Researcher: The target is a DUF1488 domain-containing protein from Undibacterium arcticum, and the binder is a nanobody.

Target sequence: MDISFPRDIEAHIDPSEGVAFQAIVDGDRVWCVISREALEDHFDLTSSSGQSWVSTFNQNRGRIEEVATRLLERSSGTERLLSTGDF

Starting nanobody sequence, the first baseline: QVQLQESGGGLVQAGGSLRLSCAASGSTSSIYAMGWYRQAPGKEREFVATIRFLGSTDYADSVKGRFTISRDNAKNTVYLQMNSLKPEDTAVYYCAVNLLFPKGIVENVDYWGQGTQVTVSS

A model of the two together, with the target as the first chain:
């Protein structure tokens, strides 16, 4: 399975779910989301910090993409939500 | 490329119900959201409902409480359950795909279905 993470589409907030970003899985674009709770629990997202969801994602993107890779591989690309328990 | 096939339209009496279906095929993992728009004769095409790939929904005010959008991810199919239908709901209903977050405007839609006629008689 060939997995990469394109940067031509900016990560963006999904207000009900977290931060959405794209992977490429065997040449096909795939939407992924890291949940707001995962950003809070593992990447220091707090409302009091003033830090946005997207900036928290971007500062930690390497680690998030590593976890996304493992999730996509074990699910053959069908699991696309990174929950707090995946970290 | 995404292809869309709608079904379920028809003629129904006011107060009745219809269920529309739209099946997506092709590059379906790139779809952020699927939804429905409608166009009555002589009017602009307008947003009805959308469902995003993780299940969250949004509705036009005119249909809230009467219409419900849902999806079957395994079949890449969305449904629009239309209850308490009114003559004002008469329109061609179009399935729509957004590759990015849907804004509820026609210009934001990436792929359209061919449309299915819904006619509500009094």
């Amino acid at each position: 399975m060939d997995i990469s993470f394109p940067r031509d589409i900016e990560a963006h907030i999904d207000p009900s779910e977290g931060v959405a970003f794209q992977a490429i899985v065997d040449g096909d674009r795939v939407w992924c989301v890291i949940s707001r709770e995962a950003l809070e629990d593992h990447f220091d997202l707090t409302s009091s910090s003033g830090q946005s969801w997207v900036s928290t994602f971007n500062q930690n993107r390497g680690r998030i993409e590593e976890v996304a890779t493992r999730l996509l591989e074990r699910s053959s690309g069908t699991e696309r939500l990174l929950s707090t328990g995946d970290f | 490329q995404v292809q869309l096939q709608e079904s379920g339209g028809g003629l129904v009496q006011a107060g009745g119900s219809l269920r529309l279906s739209c099946a997506a095929s092709g590059s379906t993992s790139s779809i952020y959201a699927m939804g429905w728009y409608r166009q009555a004769p002589g009017k602009e095409r307008e947003f009805v409902a959308t469902i995003r790939f993780l299940g969250s929904t949004d509705y036009a005010d005119s249909v809230k409480g009467r219409f419900t959008i849902s999806r079957d991810n395994a079949k890449n199919t969305v449904y629009l359950q239309m209850n308490s239908l009114k003559p004002e709901d008469t329109a061609v209903y179009y399935c729509a795909v957004n590759l990015l977050f849907p804004k509820g405007i026609v210009e934001n839609v990436d792929y359209w279905g061919q449309g299915t006629q819904v006619t509500v008689s009094s």

Modeller: Every structure here is computed, not measured, and so is every effect on binding, judged by how a structure prediction model rated the interface.

Researcher: The first candidate carries S30L and Y32F, both in CDR1. Is the pair an upgrade?

Modeller: No, a predicted downgrade, and a large one. In the baseline, Tyr32 lies against the target's His12, Ala20 and Trp31 and hydrogen-bonds to its Asp14. Ser30 makes backbone hydrogen bonds to Arg29 and Trp31. The model can't place the variant reliably, so its new contacts can't be read. Phenylalanine keeps the ring but lacks the hydroxyl, so losing the Asp14 bond may contribute. The baseline stands.

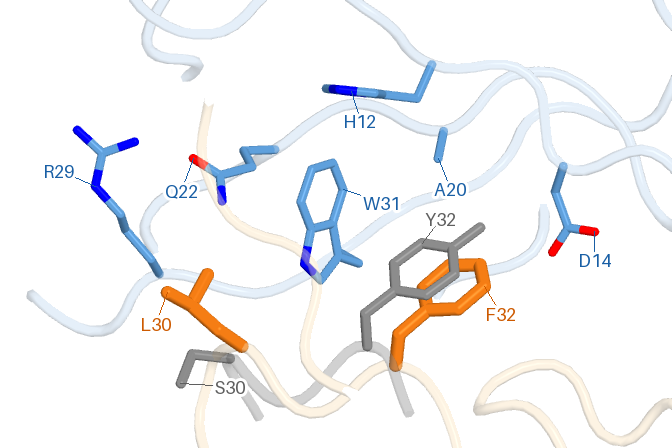
S30L and Y32F near target residues His12, Asp14, Arg29 and Trp31, with the old side chains gray, the new ones orange and the target blue. Throughout, dashed lines are the polar contacts of just the one model drawn; the text goes by what most predictions agree on, which may be fewer bonds.

Researcher: Next, three neighbouring CDR2 edits: F53D, L54K and G55R. Would you classify this candidate as affinity-enhancing, affinity-reducing or neutral?

Modeller: Affinity-reducing by prediction, and strongly so. Phe53 covers the target's Trp31 and Val33, while Leu54 sits against Glu17, Val33 and Leu81. Gly55 only grazes Glu17. No dependable placement emerges for the variant. Probably, charged side chains are poor replacements for greasy ones beside Val33 and Leu81, even with acidic Glu17 nearby. The baseline is unchanged.

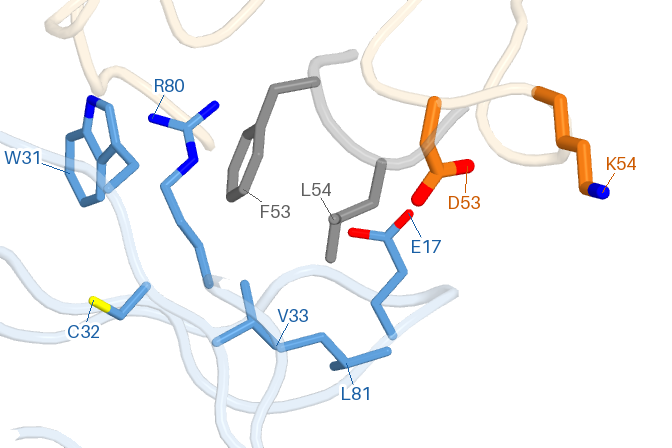
F53D and L54K near target residues Glu17, Trp31, Val33 and Leu81, with the variant laid onto the earlier design's pose.

Researcher: Does combining I31T and Y32D in CDR1 with L99E in CDR3 improve binding, or is it a liability?

Modeller: It's a liability, with a large predicted loss. Ile31 has only a light touch on the target's Trp31, and Leu99 gives that residue a backbone hydrogen bond. Tyr32 is the busier position, and Y32D puts a negative charge where the partner is Asp14, so repulsion is a plausible cause. The variant's own contacts are too uncertain to read, and the baseline stays.

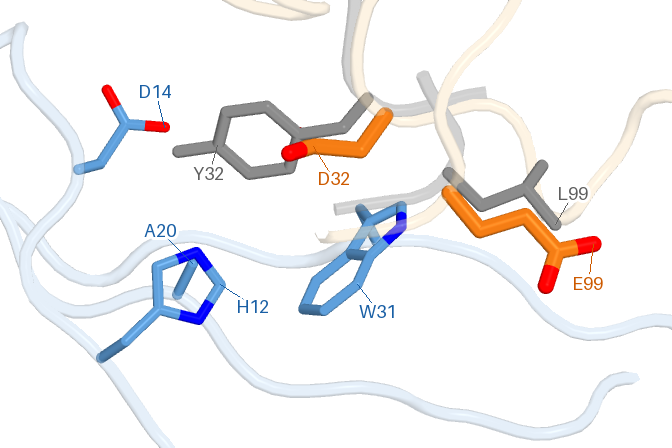
Y32D and L99E near target residues His12, Asp14, Ala20 and Trp31.

Researcher: What's S29I, in CDR1, likely to do to binding when joined by F53M and L54R in CDR2?

Modeller: Likely diminish it, by a large predicted margin. Ser29 hydrogen-bonds to the backbone of the target's Arg29, touches Val30 and makes a backbone hydrogen bond to Arg80. Isoleucine can't make a side-chain hydrogen bond, which may matter, but the other two edits also alter established contacts. With no trustworthy pose for the variant, the blame can't be divided. The baseline holds.

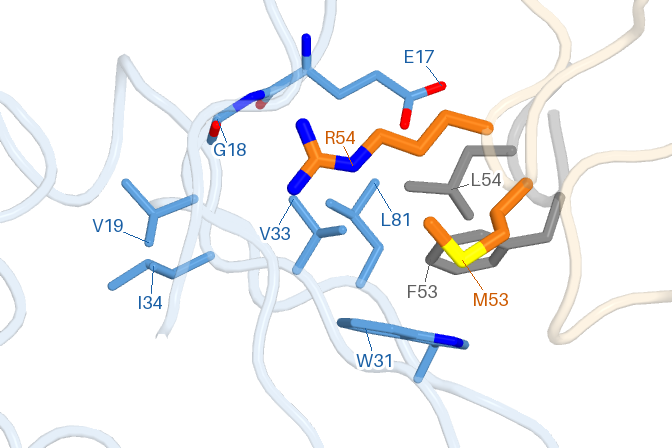
F53M and L54R near target residues Glu17, Trp31, Val33 and Leu81, with the variant laid onto the earlier design's pose.

Researcher: Now S29Q in CDR1, L54R in CDR2 and L100F in CDR3. Is that an upgrade?

Modeller: No, a downgrade, again large by prediction. Leu100 rests on the target's Ile9 and Trp31, so phenylalanine at least stays nonpolar there. Glutamine is polar like serine but longer. L54R again swaps a greasy contact with Val33 and Leu81 for a charge, a reasonable suspect, though nothing isolates it. The variant's pose is unsettled, and the baseline remains.

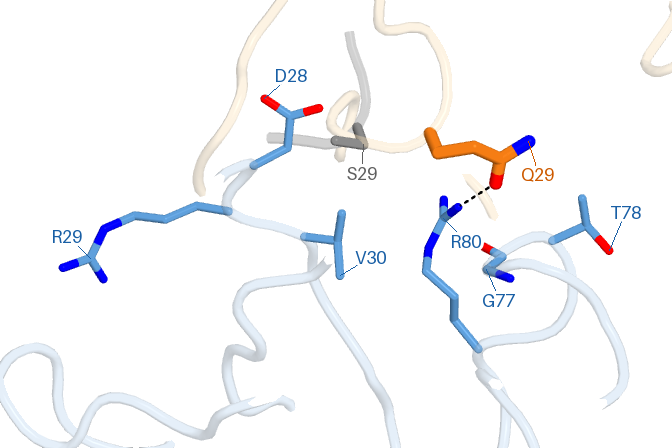
S29Q near target residues Asp28, Arg29, Val30 and Arg80.

Researcher: How would you classify T28I in CDR1 with S56N in CDR2: affinity-enhancing, affinity-reducing or neutral?

Modeller: Affinity-enhancing, by a plain predicted margin. Position 28 has no steady target contact before or after. At 56, the serine's hydrogen bond to the target's Ser16 gives way to one from asparagine to Glu17, perhaps because asparagine is longer. Unedited Arg52 also gains a salt bridge with Asp14 and a hydrogen bond to Ser16. Against that, Ser29 loses its backbone bond to Arg80, and Leu100 its contact with Ile9. Credit belongs to the pair. Both edits enter the baseline.

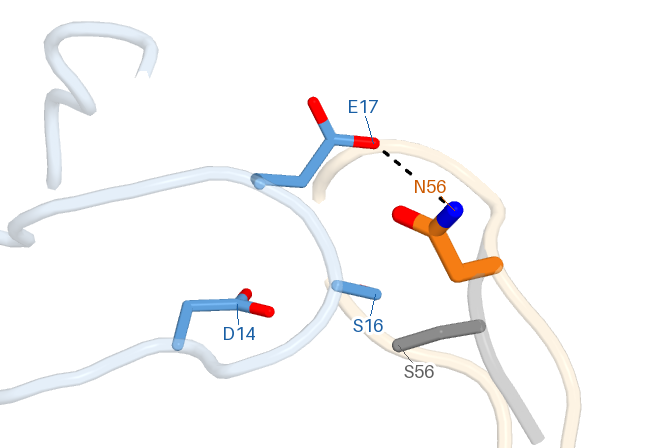
S56N near target residues Asp14, Ser16 and Glu17.

Researcher: On that baseline, do S29M in CDR1 and L99F plus F101W in CDR3 improve binding, or are they a liability?

Modeller: They're a liability, with a large predicted loss. Met29 gives up the side-chain hydrogen bond to the target's Arg29 backbone, though it gains contact with Val30 and Arg80. Phe99 keeps the backbone bond to Trp31. Trp101 touches His12, Asp14 and Pro15 but loses the backbone bond to His12 that Phe101 made. Many contacts survive, so they don't fully explain so large a drop. The baseline is kept.

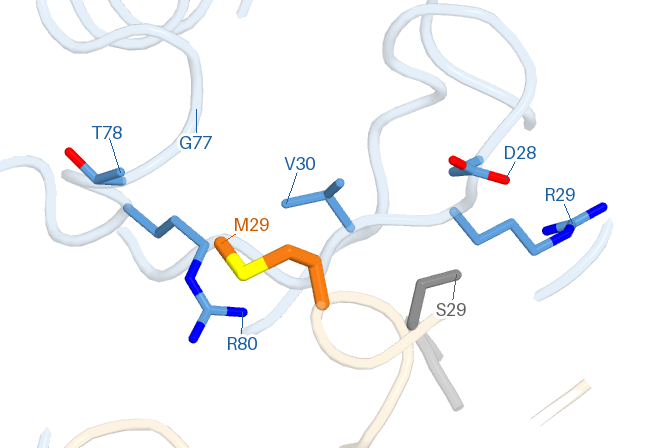
S29M near target residues Asp28, Arg29, Val30 and Arg80.

Researcher: What's the set of S29T and Y32V in CDR1 and L99G in CDR3 likely to do to binding?

Modeller: Likely diminish it, and by a lot in the predictions. S29T keeps a hydroxyl, and L99G could in principle keep a backbone bond to the target's Trp31. Y32V removes both the ring and the hydroxyl that serve His12, Ala20, Trp31 and Asp14, so it's a likely contributor. The model settles on no pose that would confirm this. The baseline stays put.

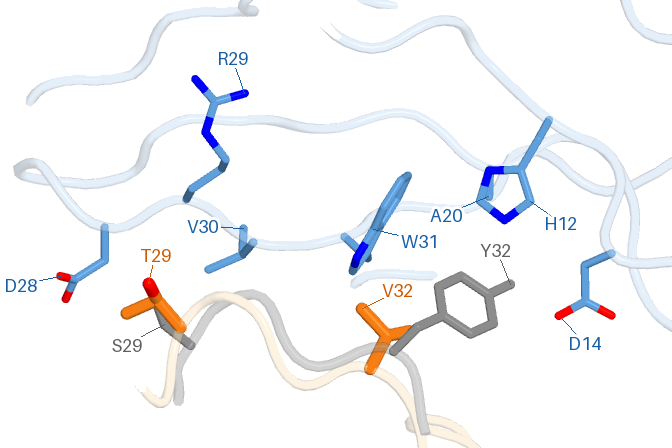
S29T and Y32V near target residues His12, Asp14, Arg29 and Trp31, with the variant laid onto the earlier design's pose.

Researcher: Is S30M with Y32S, both in CDR1, an upgrade?

Modeller: No, a large predicted downgrade. Ser30 now touches the target's Arg29 as well as making its backbone bonds to Arg29 and Trp31. Y32S retains a hydroxyl but sheds the aromatic ring, and the small side chain probably can't cover the same surface. The variant's placement is unreliable, so S30M's share is unknown. No change to the baseline.

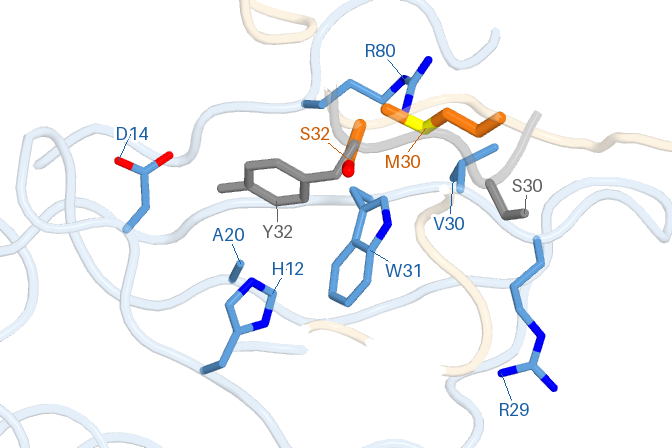
S30M and Y32S near target residues His12, Asp14, Arg29 and Trp31, with the variant laid onto the earlier design's pose.

Researcher: Three CDR3 edits follow: L100M, F101P and E107D. Affinity-enhancing, affinity-reducing or neutral?

Modeller: Affinity-enhancing, a plain predicted gain. Leu100 touched only the target's Trp31, whereas Met100 reaches Ile9, His12 and Trp31, which may reflect its long, flexible, nonpolar side chain. Pro101 loses Phe101's backbone bond to His12 and its contact with Pro15, but sits against His12 and Asp14. Position 107 has no steady contact either way. Arg52 also gains contact with Asp14 and Glu17, and Tyr32 trades His12 for Val33. The edits aren't separated, and all three join the baseline.

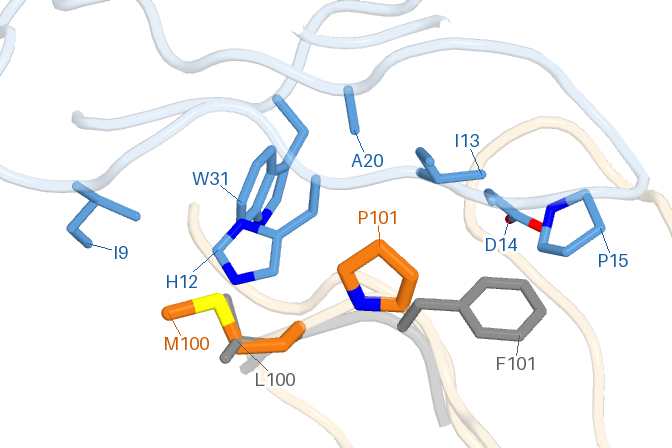
L100M and F101P near target residues Ile9, His12, Asp14 and Trp31.

Researcher: Does the trio of S29D and S30I in CDR1 and F53L in CDR2 improve binding, or is it a liability?

Modeller: It's a liability, with a large predicted loss. Phe53 now lies against the target's Trp31, Val33 and Arg80. Leucine is still greasy but has no aromatic ring to set beside Trp31, which may be part of the problem. The two CDR1 edits disturb the Arg29 and Trp31 region too, and without a firm pose they can't be ruled out. The baseline survives.

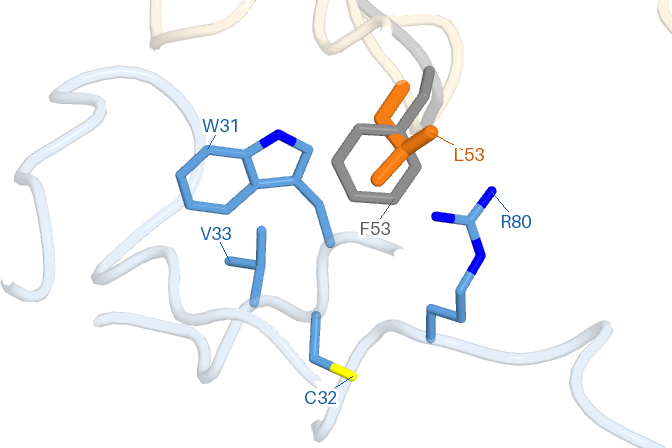
F53L near target residues Trp31, Cys32, Val33 and Arg80, with the variant laid onto the earlier design's pose.

Researcher: What's N56G in CDR2 likely to do to binding, together with P101F, which restores the starting residue in CDR3?

Modeller: Likely diminish it, by a plain predicted margin. Asn56 was hydrogen-bonding to the target's Ser16 and touching Glu17. Glycine, with no side chain to offer, has no steady contact. Phe101 recovers the backbone bond to His12 and contact with Pro15, yet Arg52 loses its salt bridge with Asp14. The two edits share the blame, and neither is adopted.

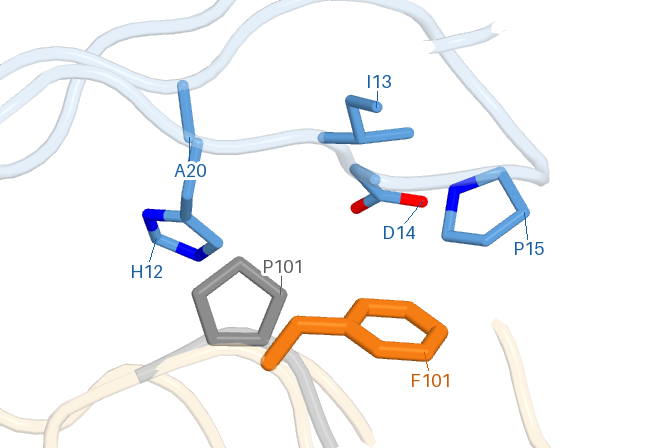
P101F near target residues His12, Asp14, Pro15 and Ala20.

Researcher: Is L54F in CDR2, with K103P and I105N in CDR3, an upgrade?

Modeller: Yes, a plain predicted upgrade. Phe54 keeps Leu54's contacts with the target's Val33 and Leu81 and adds Glu17, perhaps because its ring is larger. Pro103 just brushes Asp14, and Asn105 has no steady contact. Elsewhere, Arg52 gains a salt bridge with Glu17 and Pro101 reaches Ala20, while Arg52 and Asn56 lose hydrogen bonds to Ser16. The gain belongs to the set, and all three edits go into the baseline.

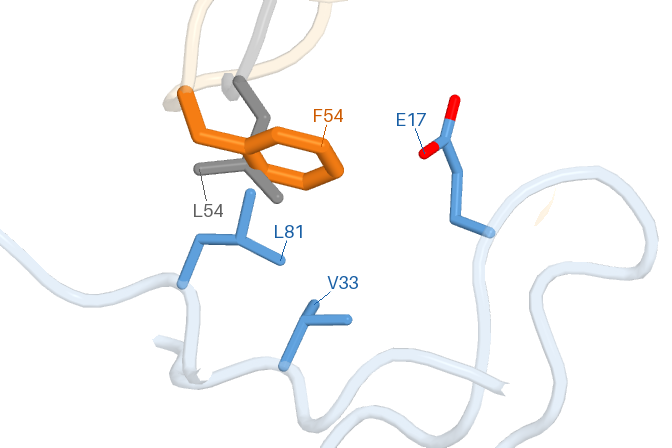
L54F near target residues Glu17, Val33 and Leu81.

Researcher: Staying in CDR2, how do you classify R52D, F53M and F54L: affinity-enhancing, affinity-reducing or neutral?

Modeller: Affinity-reducing, by a plain predicted margin. Arg52 had salt bridges with the target's Asp14 and Glu17. Aspartate brings a like charge close to both, so repulsion is a reasonable explanation. Met53 also loses contact with Cys32 and Val33, while Leu54 keeps its neighbours and adds Arg80. The baseline is retained.

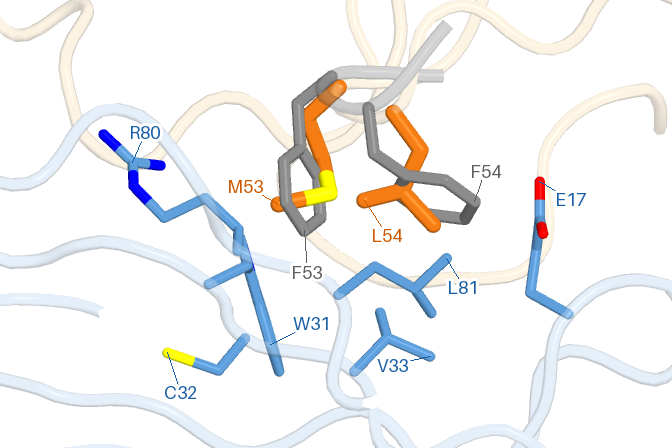
F53M and F54L near target residues Glu17, Trp31, Val33 and Leu81.

Researcher: Does N56K in CDR2 with P101Y in CDR3 improve binding, or is it a liability?

Modeller: It's a liability, with a large predicted loss. Lys56 gives up the hydrogen bond to the target's Glu17 and touches Ser16 instead. Pro101 had nestled among His12, Ile13, Asp14, Ala20 and Trp31; Tyr101 meets only Asp14 and Pro15. The bulky ring may not fit where compact proline does. Met100 regains Ile9, but that doesn't rescue the prediction. The baseline stays.

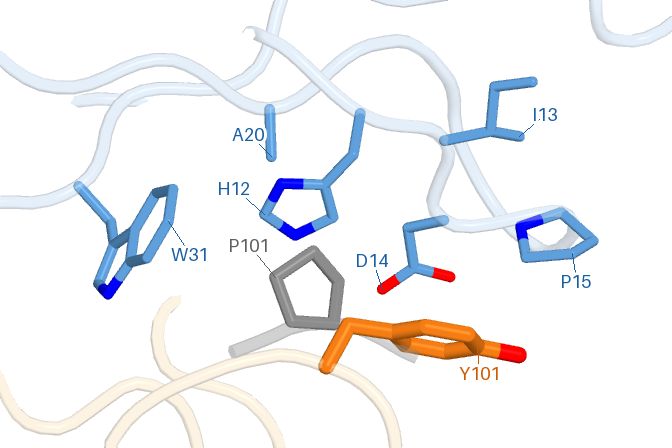
P101Y near target residues His12, Ile13, Asp14, Ala20 and Trp31.

Researcher: What are S29T and I31L in CDR1, plus D58Y in CDR2, likely to do to binding?

Modeller: Likely diminish it, by a plain predicted margin. Thr29 still touches the target's Asp28 but loses the hydrogen bond to Arg29's backbone, and neighbouring Ser30 loses its backbone bond to Arg29. Threonine's extra bulk might be responsible. Leu31 grazes Trp31 just as Ile31 did, and Tyr58 drops a faint contact with Ser16. The baseline carries on.

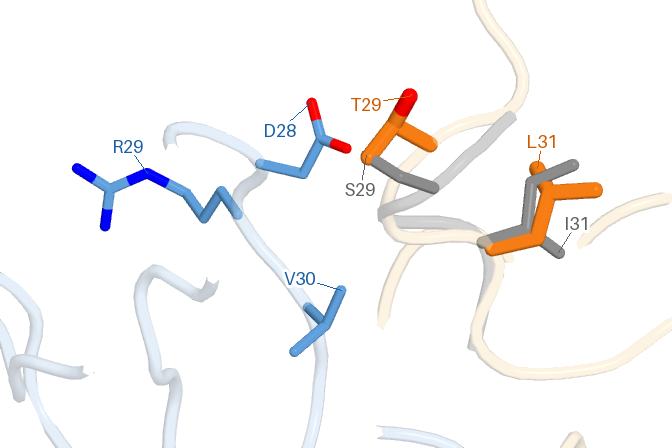
S29T and I31L near target residues Asp28, Arg29 and Val30.

Researcher: Is F54L in CDR2 with M100E and P101Y in CDR3 an upgrade?

Modeller: No, a large predicted downgrade. Met100 lies against the target's His12 and Trp31, and a charged glutamate is a doubtful substitute for a greasy side chain beside that tryptophan. P101Y also puts the larger ring back at 101. The variant has no credible pose, so the three effects stay tangled. The baseline holds.

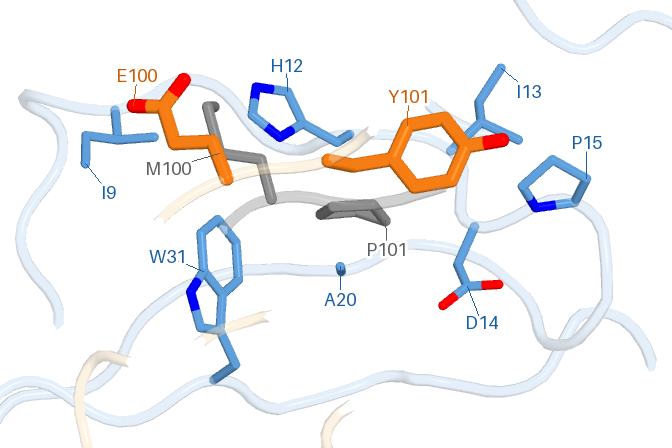
M100E and P101Y near target residues Ile9, His12, Asp14 and Trp31.

Researcher: And S30W and Y32R in CDR1 with D58H in CDR2: affinity-enhancing, affinity-reducing or neutral?

Modeller: Affinity-reducing, strongly so by prediction. Arginine could attract the target's Asp14, but it lacks the aromatic ring Tyr32 sets against Trp31, and charge alone may not compensate. S30W adds great bulk where serine makes its backbone bonds, and Asp58 had only a faint contact with Ser16. The pose is unresolved, and the baseline is unchanged.

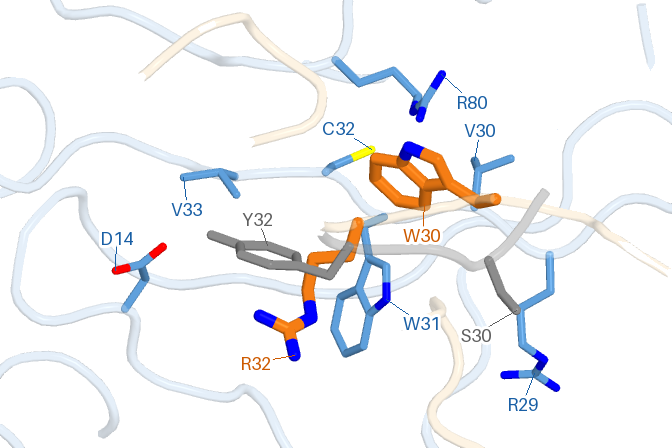
S30W and Y32R near target residues Asp14, Arg29, Trp31 and Val33, with the variant laid onto the earlier design's pose.

Researcher: Which design finishes as the overall best?

Modeller: The baseline holding T28I, L54F, S56N, L100M, F101P, K103P, I105N and E107D. It's predicted to be far better than the start, though whether it really binds is unknown.

Final nanobody sequence: QVQLQESGGGLVQAGGSLRLSCAASGSISSIYAMGWYRQAPGKEREFVATIRFFGNTDYADSVKGRFTISRDNAKNTVYLQMNSLKPEDTAVYYCAVNLMPPPGNVDNVDYWGQGTQVTVSS

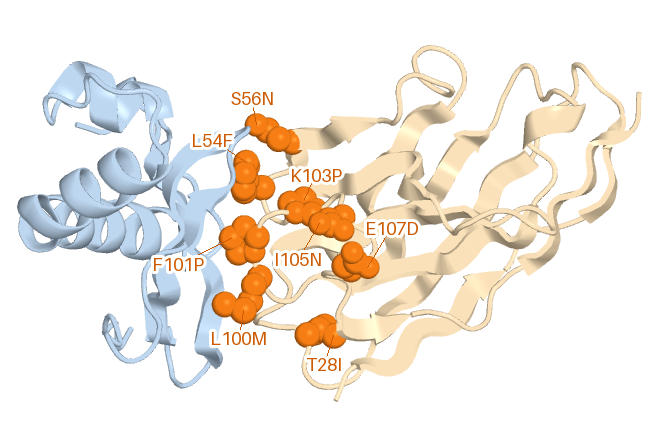
The whole final complex, with the target pale blue, the binder pale orange and the side chains that differ from the start shown as orange spheres.

Researcher: So what does this target want from a binder?

Modeller: The predictions favor a greasy, partly aromatic surface over the target's Trp31, Val33 and Leu81, edged by groups that answer acidic Asp14 and Glu17.

In CDR1, they favor tyrosine at 32, with both ring and hydroxyl; phenylalanine, aspartate, valine, serine and arginine all came in losing sets. Small serines at 29 and 30 also look worth keeping, though their replacements were never tested alone.

In CDR2, they favor arginine at 52, phenylalanine at 53 and a greasy residue at 54, with phenylalanine the best seen. Avoid an acid at 52 and a charge at 54. Asparagine suits 56 better than glycine or lysine did, again in mixed sets.

In CDR3, they favor leucine at 99, a flexible greasy methionine at 100 and compact proline at 101, where tryptophan, phenylalanine and tyrosine all came in losing sets. An acid at 99 or 100 is best avoided. The edits at 28, 105 and 107 make no steady contact, so the contacts don't show whether they help.